Binding this site meant covering exposed aromatic and aliphatic side chains while also accommodating the arginines, lysines and polar groups around them. The target was a putative DNA-binding, helix-turn-helix domain protein from a viral metagenome, and the binder was an antibody Fv. All structures and changes in binding described here were computed, and none was measured.

Target sequence: MSENTRRNDLDIAANIVRLAKDGMRKTHIQFGANLSWSLTVRYLKKMVSGGLLVIESDKQYYATKEGKRWLGYYDRMMAVTPEELVS

Starting design: VH: EVQLVESGAEVKKPGSSVKVSCMASGGSISDYIISWVRQAPGQGLEWMGGILQKYGIVNYAQKFQGRVTITADASTSTVYMELSSLRSEDTAVYYCARLDLYDGGDDDDDDGDVWGQGTTVTVSS VL: QSALTQPASLSGSPGQSITISCSGSSSGFDDENEFSWYQQHPGKAPKLIIYDDSKRPSGVSDRLSGSKSGTTASLTISGLQAEDEADYYCSSIVESNSAVFGGGTKLTVL

Structure prediction before any mutation:
């Protein structure tokens, strides 16, 4: 397998933001993003620190306003990306 | 109160397939991961896979990838597990279970897990 | 072999306390993993007794307590009673959305 079979950080983060738009528990995010537990925890910590997600008192992760804006840019970029370049 | 009711016991020949159903009553299953867990005679528990129907997500344990298919029918609140290319070591009790109670928040959702009664599948020639 | 290691059997006398360990492998676990415990009586489906390392579902006795240190989970049963005689499984989510169970511990109350 070449490195092209692995998702990059942006693809993973976009998937997580999409899953968490209306709130999602950590275990559901792990399940939906198809990640190991360790990777899930690391991405969620980075994304909360980076302002794309917030964790609320109900222990669900929510996409922030900036997270949703960032996802919009990602989706627009991907919509014009040739299929040969999509990993 | 949610209950999970599984289909009846099956006797199968090697090389065939079995499809076990798991019907929920008294509640919804779409917001929960519904798992399939099996237990061979005298052995421990083995997670096979699960479905989170609300988002259309299905995941399988590596060991069963390619032999197991998990599907759901929202109109009947039923989840199905189909295991193909059966072997004698697939003889086991197959449970469906609603296991994702880990939100830990302010919700009063400490009702515990919900398990079906188990479906005995016997694979013999 | 299971990624979660439990002793195969333990025994205790009525009224004693006993602790069942569950060690996660270094390759699959870190201190962020969360553990659950299941109790299974003969002929019955498993029952969740501990989740999120130390929380009890409604209806589970406070004689049962869970804890975690590093990648090792522990289930302690105090004041052992005959009905505690059962198989006990730890569980956690490991790699790629796979839930895993430990091999199980048969607890005998003598």
């Amino acid at each position: 397998m070449s490195e092209n079979t692995r998702r990059n950080d942006l693809d993973i983060a976009a998937n997580i933001v999409r899953l968490a738009k209306d709130g999602m528990r950590k275990t559901h995010i792990q399940f939906g993003a198809n990640l190991s537990w360790s990777l899930t925890v690391r991405y969620l910590k980075k994304m909360v620190s980076g302002g794309l997600l917030v964790i609320e008192s109900d222990k669900q992760y929510y996409a922030t306003k900036e997270g949703k804006r960032w996802l919009g840019y990602y989706d627009r970029m991907m919509a014009v990306t040739p299929e040969e370049l999509v990993s | 109160e949610v209950q999970l009711v599984e289909s009846g016991a099956e006797v199968k020949k090697p090389g065939s397939s079995v499809k076990v159903s798991c019907m929920a009553s008294g509640g919804s299953i779409s917001d929960y991961i519904i798992s399939w867990v099996r237990q061979a005679p005298g052995q421990g528990l083995e997670w096979m896979g699960g479905i989170l129907q609300k988002y259309g997500i299905v995941n399988y344990a590596q060991k069963f990838q390619g032999r197991v298919t998990i599907t759901a029918d929202a109109s009947t609140s039923t989840v199905y597990m189909e295991l193909s290319s059966l072997r004698s070591e697939d003889t086991a009790v197959y449970y469906c279970a609603r296991l994702d109670l880990y939100d830990g928040g302010d919700d009063d959702d400490d009702d515990g897990d919900v398990w079906g009664q188990g479906t005995t599948v016997t694979v013999s020639s | 072999q299971s990624a979660l290691t439990q002793p195969a059997s333990l025994s205790g006398s009525p009224g004693q306390s006993i602790t069942i360990s569950c060690s996660g492998s270094s390759s699959g676990f870190d201190d962020e993993n969360e553990f659950s415990w299941y109790q299974q009586h003969p002929g019955k489906a498993p029952k969740l007794i501990i989740y999120d390392d130390s929380k009890r579902p409604s209806g589970v006795s406070d004689r049962l307590s869970g804890s975690k240190s590093g990648t090792t989970a522990s289930l302690t049963i105090s004041g052992l009673q005959a009905e505690d005689e059962a198989d006990y499984y730890c569980s956690s989510i490991v790699e790629s959305n796979s839930a895993v169970f430990g091999g199980g511990t048969k607890l005998t109350v003598l």

Numbering runs sequentially along each chain. Binder residues are marked heavy or light, and all others belong to the target. At the start, the heavy chain gathered around His28 and Phe31, while acidic light-chain residues paired with Lys26, Arg42 and Lys45.

The first variant had proline in place of heavy Asn59, a CDR-H2 residue that lay against Phe31 and hydrogen-bonded to its backbone. The mutation was predicted to destabilize the complex. No reliable binding pose emerged, but proline cannot donate a hydrogen bond and restricts the backbone, either of which could have mattered.

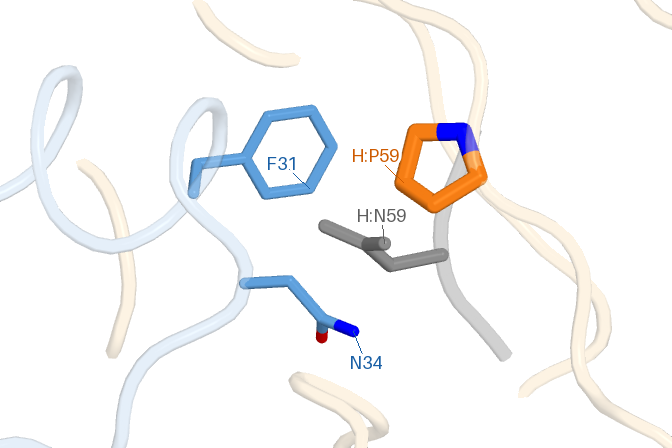
Proline (orange) in place of heavy Asn59 (gray), with target Phe31 and Asn34 (blue). Only one of the repeated predictions is pictured each time, with dashes for its possible hydrogen bonds; the discussion ignores those that don't recur across predictions.

Next came aspartate in place of light Asn97, which grazed Gln30 and Asn34 from CDR-L3. This was predicted to be neutral and was not kept. The aspartate settled closer to both residues. In CDR-H3, heavy Tyr102 and heavy Asp103 gained hydrogen bonds, but heavy Asp100 and light Glu34 lost salt bridges, so gains and losses may have cancelled.

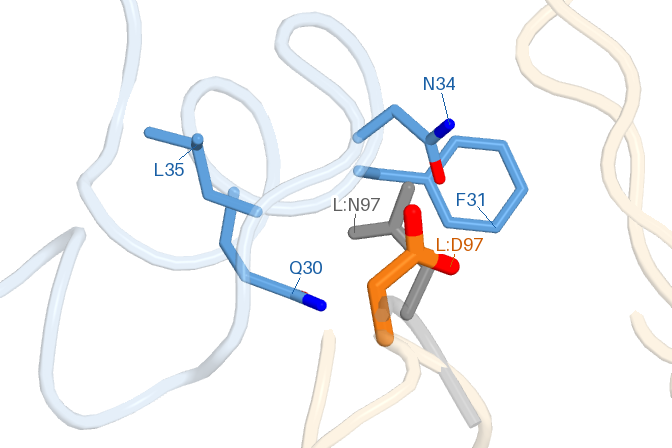
Aspartate in place of light Asn97, with target Gln30, Phe31, Asn34 and Leu35.

Serine was tried in place of heavy Asp100, whose carboxylate formed a salt bridge with Arg25 and a hydrogen bond to His28. Predicted stability was essentially unchanged, and the aspartate stayed. Serine made no lasting contact, but heavy Asp103 took over the bond to His28, which probably compensated.

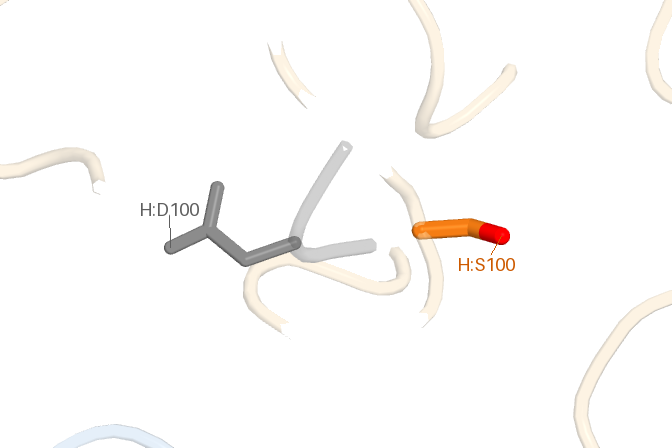
Serine in place of heavy Asp100, with the old binder overlaid on the new pose.

In CDR-L3, glutamate went in place of light Ser96, which brushed Asn34, Leu35 and Ser36. The prediction was again neutral, leaving the starting design in place. Glutamate found no steady partner, suggesting that this position contributed little.

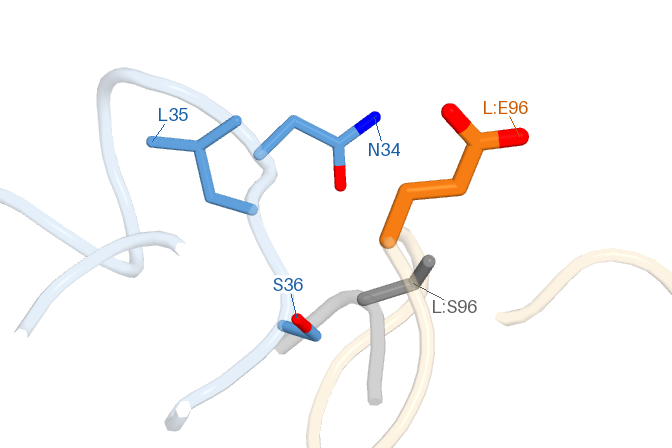
Glutamate in place of light Ser96, with target Asn34, Leu35 and Ser36.

The same loop then received glycine in place of light Val94, which had no stable contact with the target. This mutation was predicted to stabilize the complex, and the variant became the best design so far. Glycine only skimmed Ser36. Heavy Tyr102 engaged Thr27 and Phe31, and heavy Asp103 replaced heavy Asp100 at His28. Those shifts had also appeared in neutral variants, so they did not explain the gain. Glycine may instead have let the loop relax.

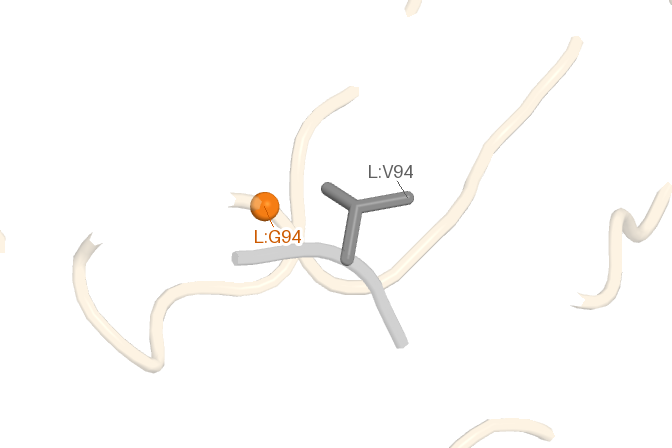
Glycine in place of light Val94.

On that background, glutamine was tried in place of neighbouring light Ile93, which rested against Gln30 and Trp37. It was predicted to be neutral and was set aside. Glutamine retained only the Trp37 contact, a loss perhaps offset by a new hydrogen bond between the backbones of light Gly94 and target Trp37.

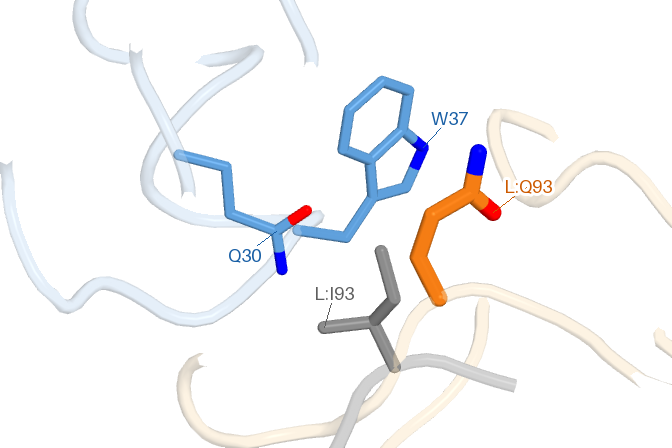
Glutamine in place of light Ile93, with target Gln30 and Trp37.

Another variant had lysine in place of heavy Asp103, the CDR-H3 residue now hydrogen-bonded to His28. The charge reversal was predicted to be deleterious. Lysine lost that bond and scarcely reached Thr27, and its positive charge was probably unwelcome near Arg25.

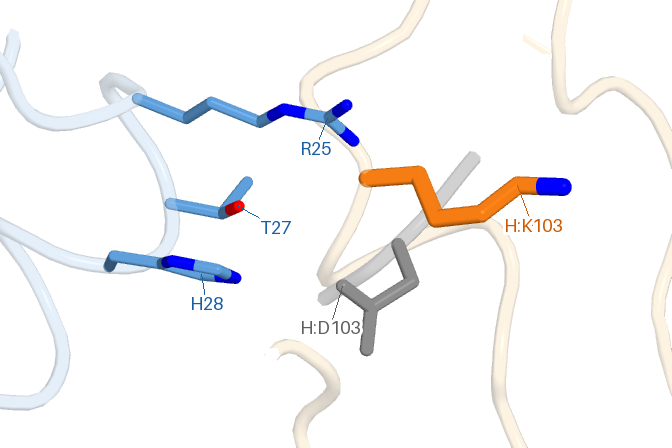
Lysine in place of heavy Asp103, with target Arg25, Thr27 and His28.

Lysine was also tried in place of heavy Ile57, which covered Phe31 and Gly32 from CDR-H2. It was predicted neither to stabilize nor to destabilize the complex, and was not retained. Both contacts survived, presumably because the hydrocarbon stretch of lysine could stand in for isoleucine.

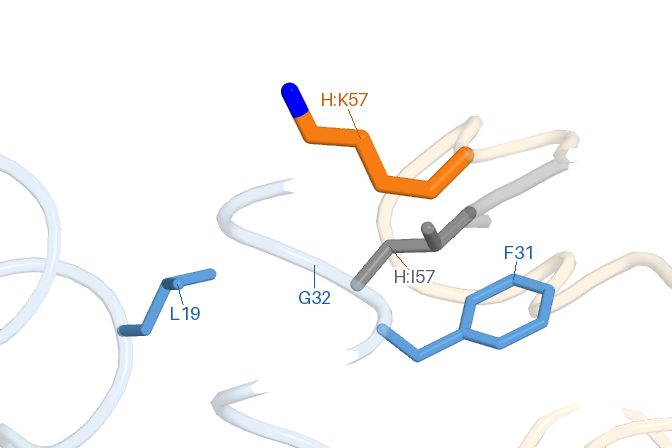
Lysine in place of heavy Ile57, with target Leu19, Phe31 and Gly32.

Nearby, valine went in place of heavy Leu52, which touched both His28 and Phe31. The prediction was that this would destabilize the complex. Valine reached only Phe31, and a hydrogen bond from light Asn97 to target Asn34 also disappeared. Although still hydrophobic, the side chain was apparently too short to span both rings.

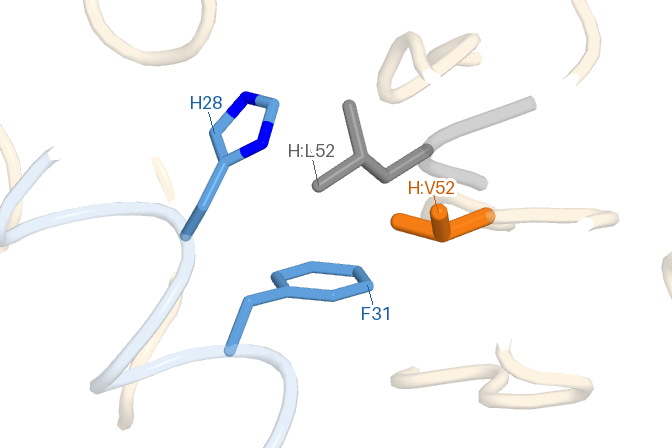
Valine in place of heavy Leu52, with target His28 and Phe31.

The next variant carried glutamate in place of heavy Gly50, a CDR-H2 residue in faint contact with Phe31. It was predicted to be strongly deleterious. The complex could not be modelled with confidence, but a plausible cause was a larger, charged group crowding the nonpolar space around Phe31.

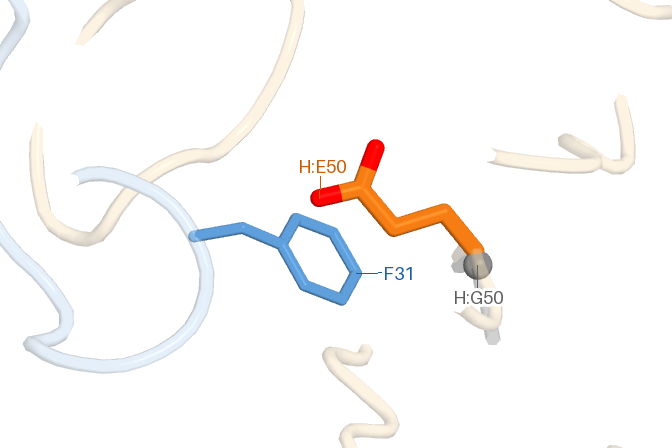
Glutamate in place of heavy Gly50, overlaid on the earlier design's pose, with target Phe31.

Phenylalanine was then tried in place of heavy Ile57, which still lay over Phe31 and Gly32. Predicted to be beneficial, it joined light Gly94 in the best design so far. The ring preserved both contacts and extended to Leu19 and Met24. It likely helped by covering more of this hydrophobic patch than either isoleucine or lysine had.

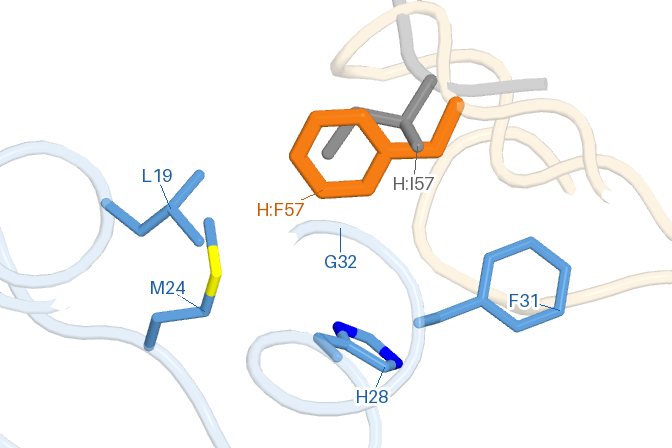
Phenylalanine in place of heavy Ile57, with target Leu19, Met24, His28, Phe31 and Gly32.

In CDR-L1, tyrosine went in place of light Asp30, by then only loosely in touch with Ser38 and Arg42. This was predicted to destabilize the complex. Tyrosine leaned on Ser38, but heavy Leu52 lost contact with Phe31 and heavy Phe57 with Met24. Despite new hydrogen bonds elsewhere, the bulky ring may have shifted the fit, and it removed a negative charge near Arg42.

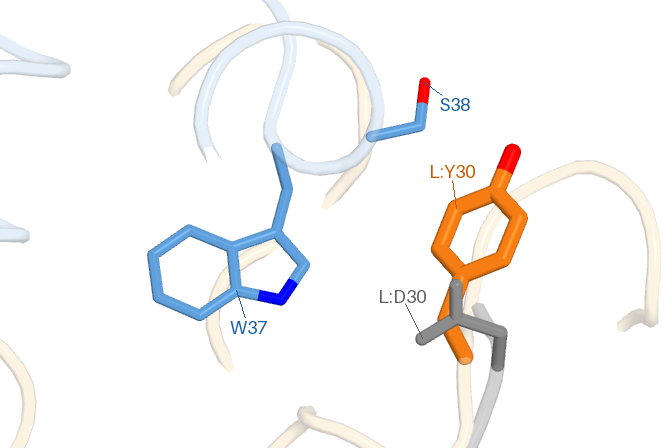
Tyrosine in place of light Asp30, with target Trp37 and Ser38 and the old binder overlaid on the new pose.

Glutamine in place of light Ile93 came up again, now with heavy Phe57 present and the isoleucine touching only Trp37. The predicted effect was neutral, and isoleucine stayed. Glutamine also lay against Trp37, which seemed to accept either side chain.

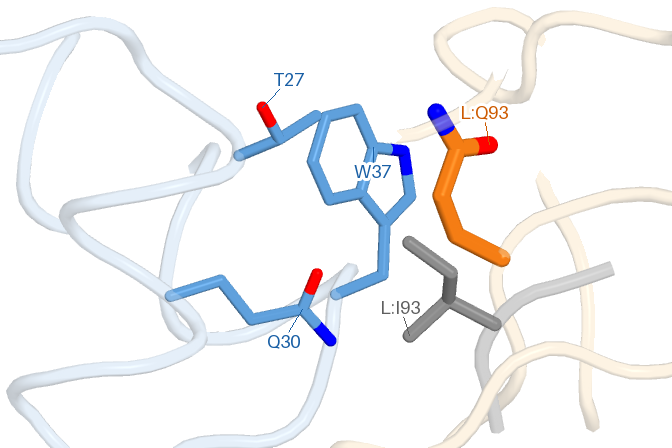
Glutamine in place of light Ile93, with target Thr27, Gln30 and Trp37.

In CDR-H1, asparagine was tried in place of heavy Ile33, which sat against His28 and Phe31. A deleterious effect was predicted. Asparagine held on to Phe31 but lost His28, echoing valine at heavy position 52 and suggesting that nonpolar contact with both rings mattered.

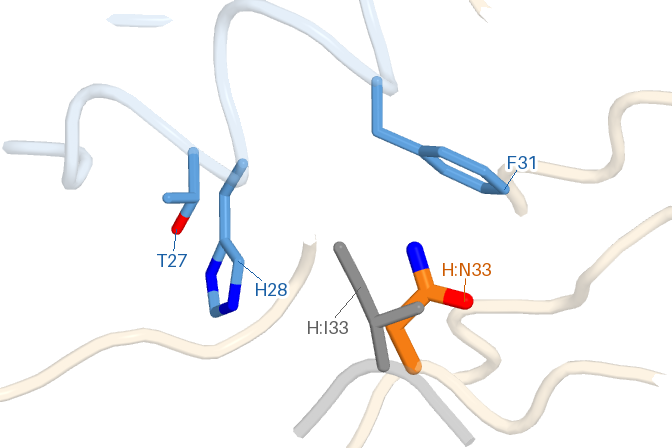
Asparagine in place of heavy Ile33, with target Thr27, His28 and Phe31.

Glutamate followed in place of heavy Asp106, a CDR-H3 residue lying against Lys59. It was predicted to leave stability about the same and was not carried forward. The longer side chain made no persistent contact, so the packing it gave up was probably worth little.

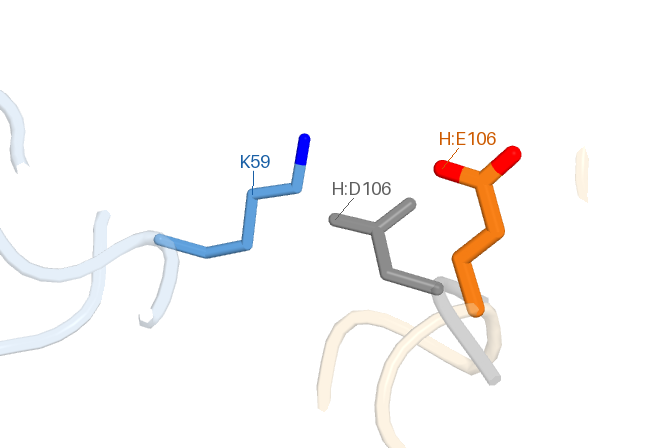
Glutamate in place of heavy Asp106, with target Lys59.

Also in CDR-H3, glycine went in place of heavy Leu101, which only grazed Thr27. This was predicted to stabilize the complex and gave a new best design so far. Glycine had no steady contact itself, but its surroundings rearranged. The backbone of heavy Asp31 hydrogen-bonded to Arg25, heavy Asp100 regained His28, and heavy Asp103 moved against Arg25. Heavy Tyr102 let go of Thr27 and Phe31, and heavy Trp47 of Phe31. A more flexible loop may have brought its acidic residues closer to their partners.

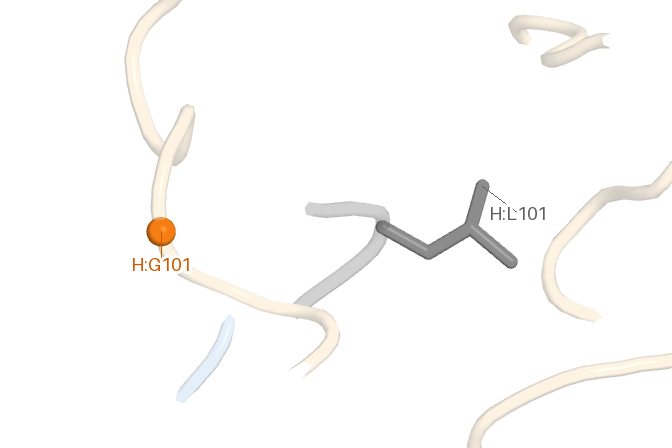
Glycine in place of heavy Leu101, with the old binder overlaid on the new pose.

Histidine was tried in place of light Ser98, a CDR-L3 residue without a consistent target contact. The mutation was predicted to be neutral and was not kept. Histidine did reach Phe31, but the cost of partly burying a polar ring may have cancelled the benefit.

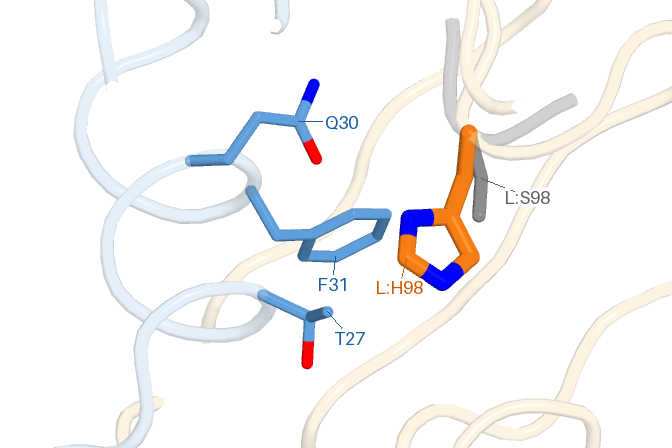
Histidine in place of light Ser98, with target Thr27, Gln30 and Phe31.

The best design overall combined glycine in place of light Val94, phenylalanine in place of heavy Ile57 and glycine in place of heavy Leu101. Together they were predicted to stabilize the complex greatly relative to the start, and the interface was modelled with confidence.

Final design: VH: EVQLVESGAEVKKPGSSVKVSCMASGGSISDYIISWVRQAPGQGLEWMGGILQKYGFVNYAQKFQGRVTITADASTSTVYMELSSLRSEDTAVYYCARLDGYDGGDDDDDDGDVWGQGTTVTVSS VL: QSALTQPASLSGSPGQSITISCSGSSSGFDDENEFSWYQQHPGKAPKLIIYDDSKRPSGVSDRLSGSKSGTTASLTISGLQAEDEADYYCSSIGESNSAVFGGGTKLTVL

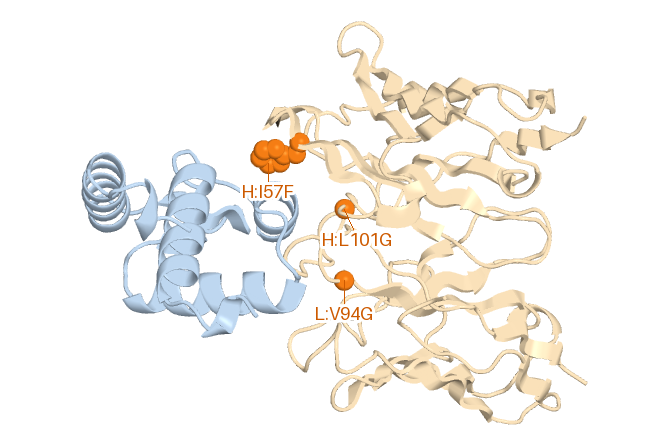
The final complex, with the target pale blue, the binder pale orange and the mutated side chains as orange spheres.

The predictions favored a hydrophobic cradle around target His28 and Phe31. Heavy Ile33 and heavy Leu52 reached both rings, and an aromatic side chain at heavy position 57 extended the cover to Leu19 and Met24. Beside Phe31, the preferred residues were the small heavy Gly50 and the hydrogen-bonding heavy Asn59.

Around that core, the predictions favored acidic side chains. In the final model, heavy Asp103 paired with Arg25, heavy Asp106 with Lys59, light Asp30 and light Asp31 with Arg42, and light Glu32 with Lys45, while light Glu34 and light Ile93 covered Trp37. Glycine was preferred at light 94 and heavy 101, where larger side chains had made little contact. The changes to avoid were shorter or more polar residues against His28, proline at heavy 59, glutamate at heavy 50, a positive charge at heavy 103 and a bulky aromatic at light 30.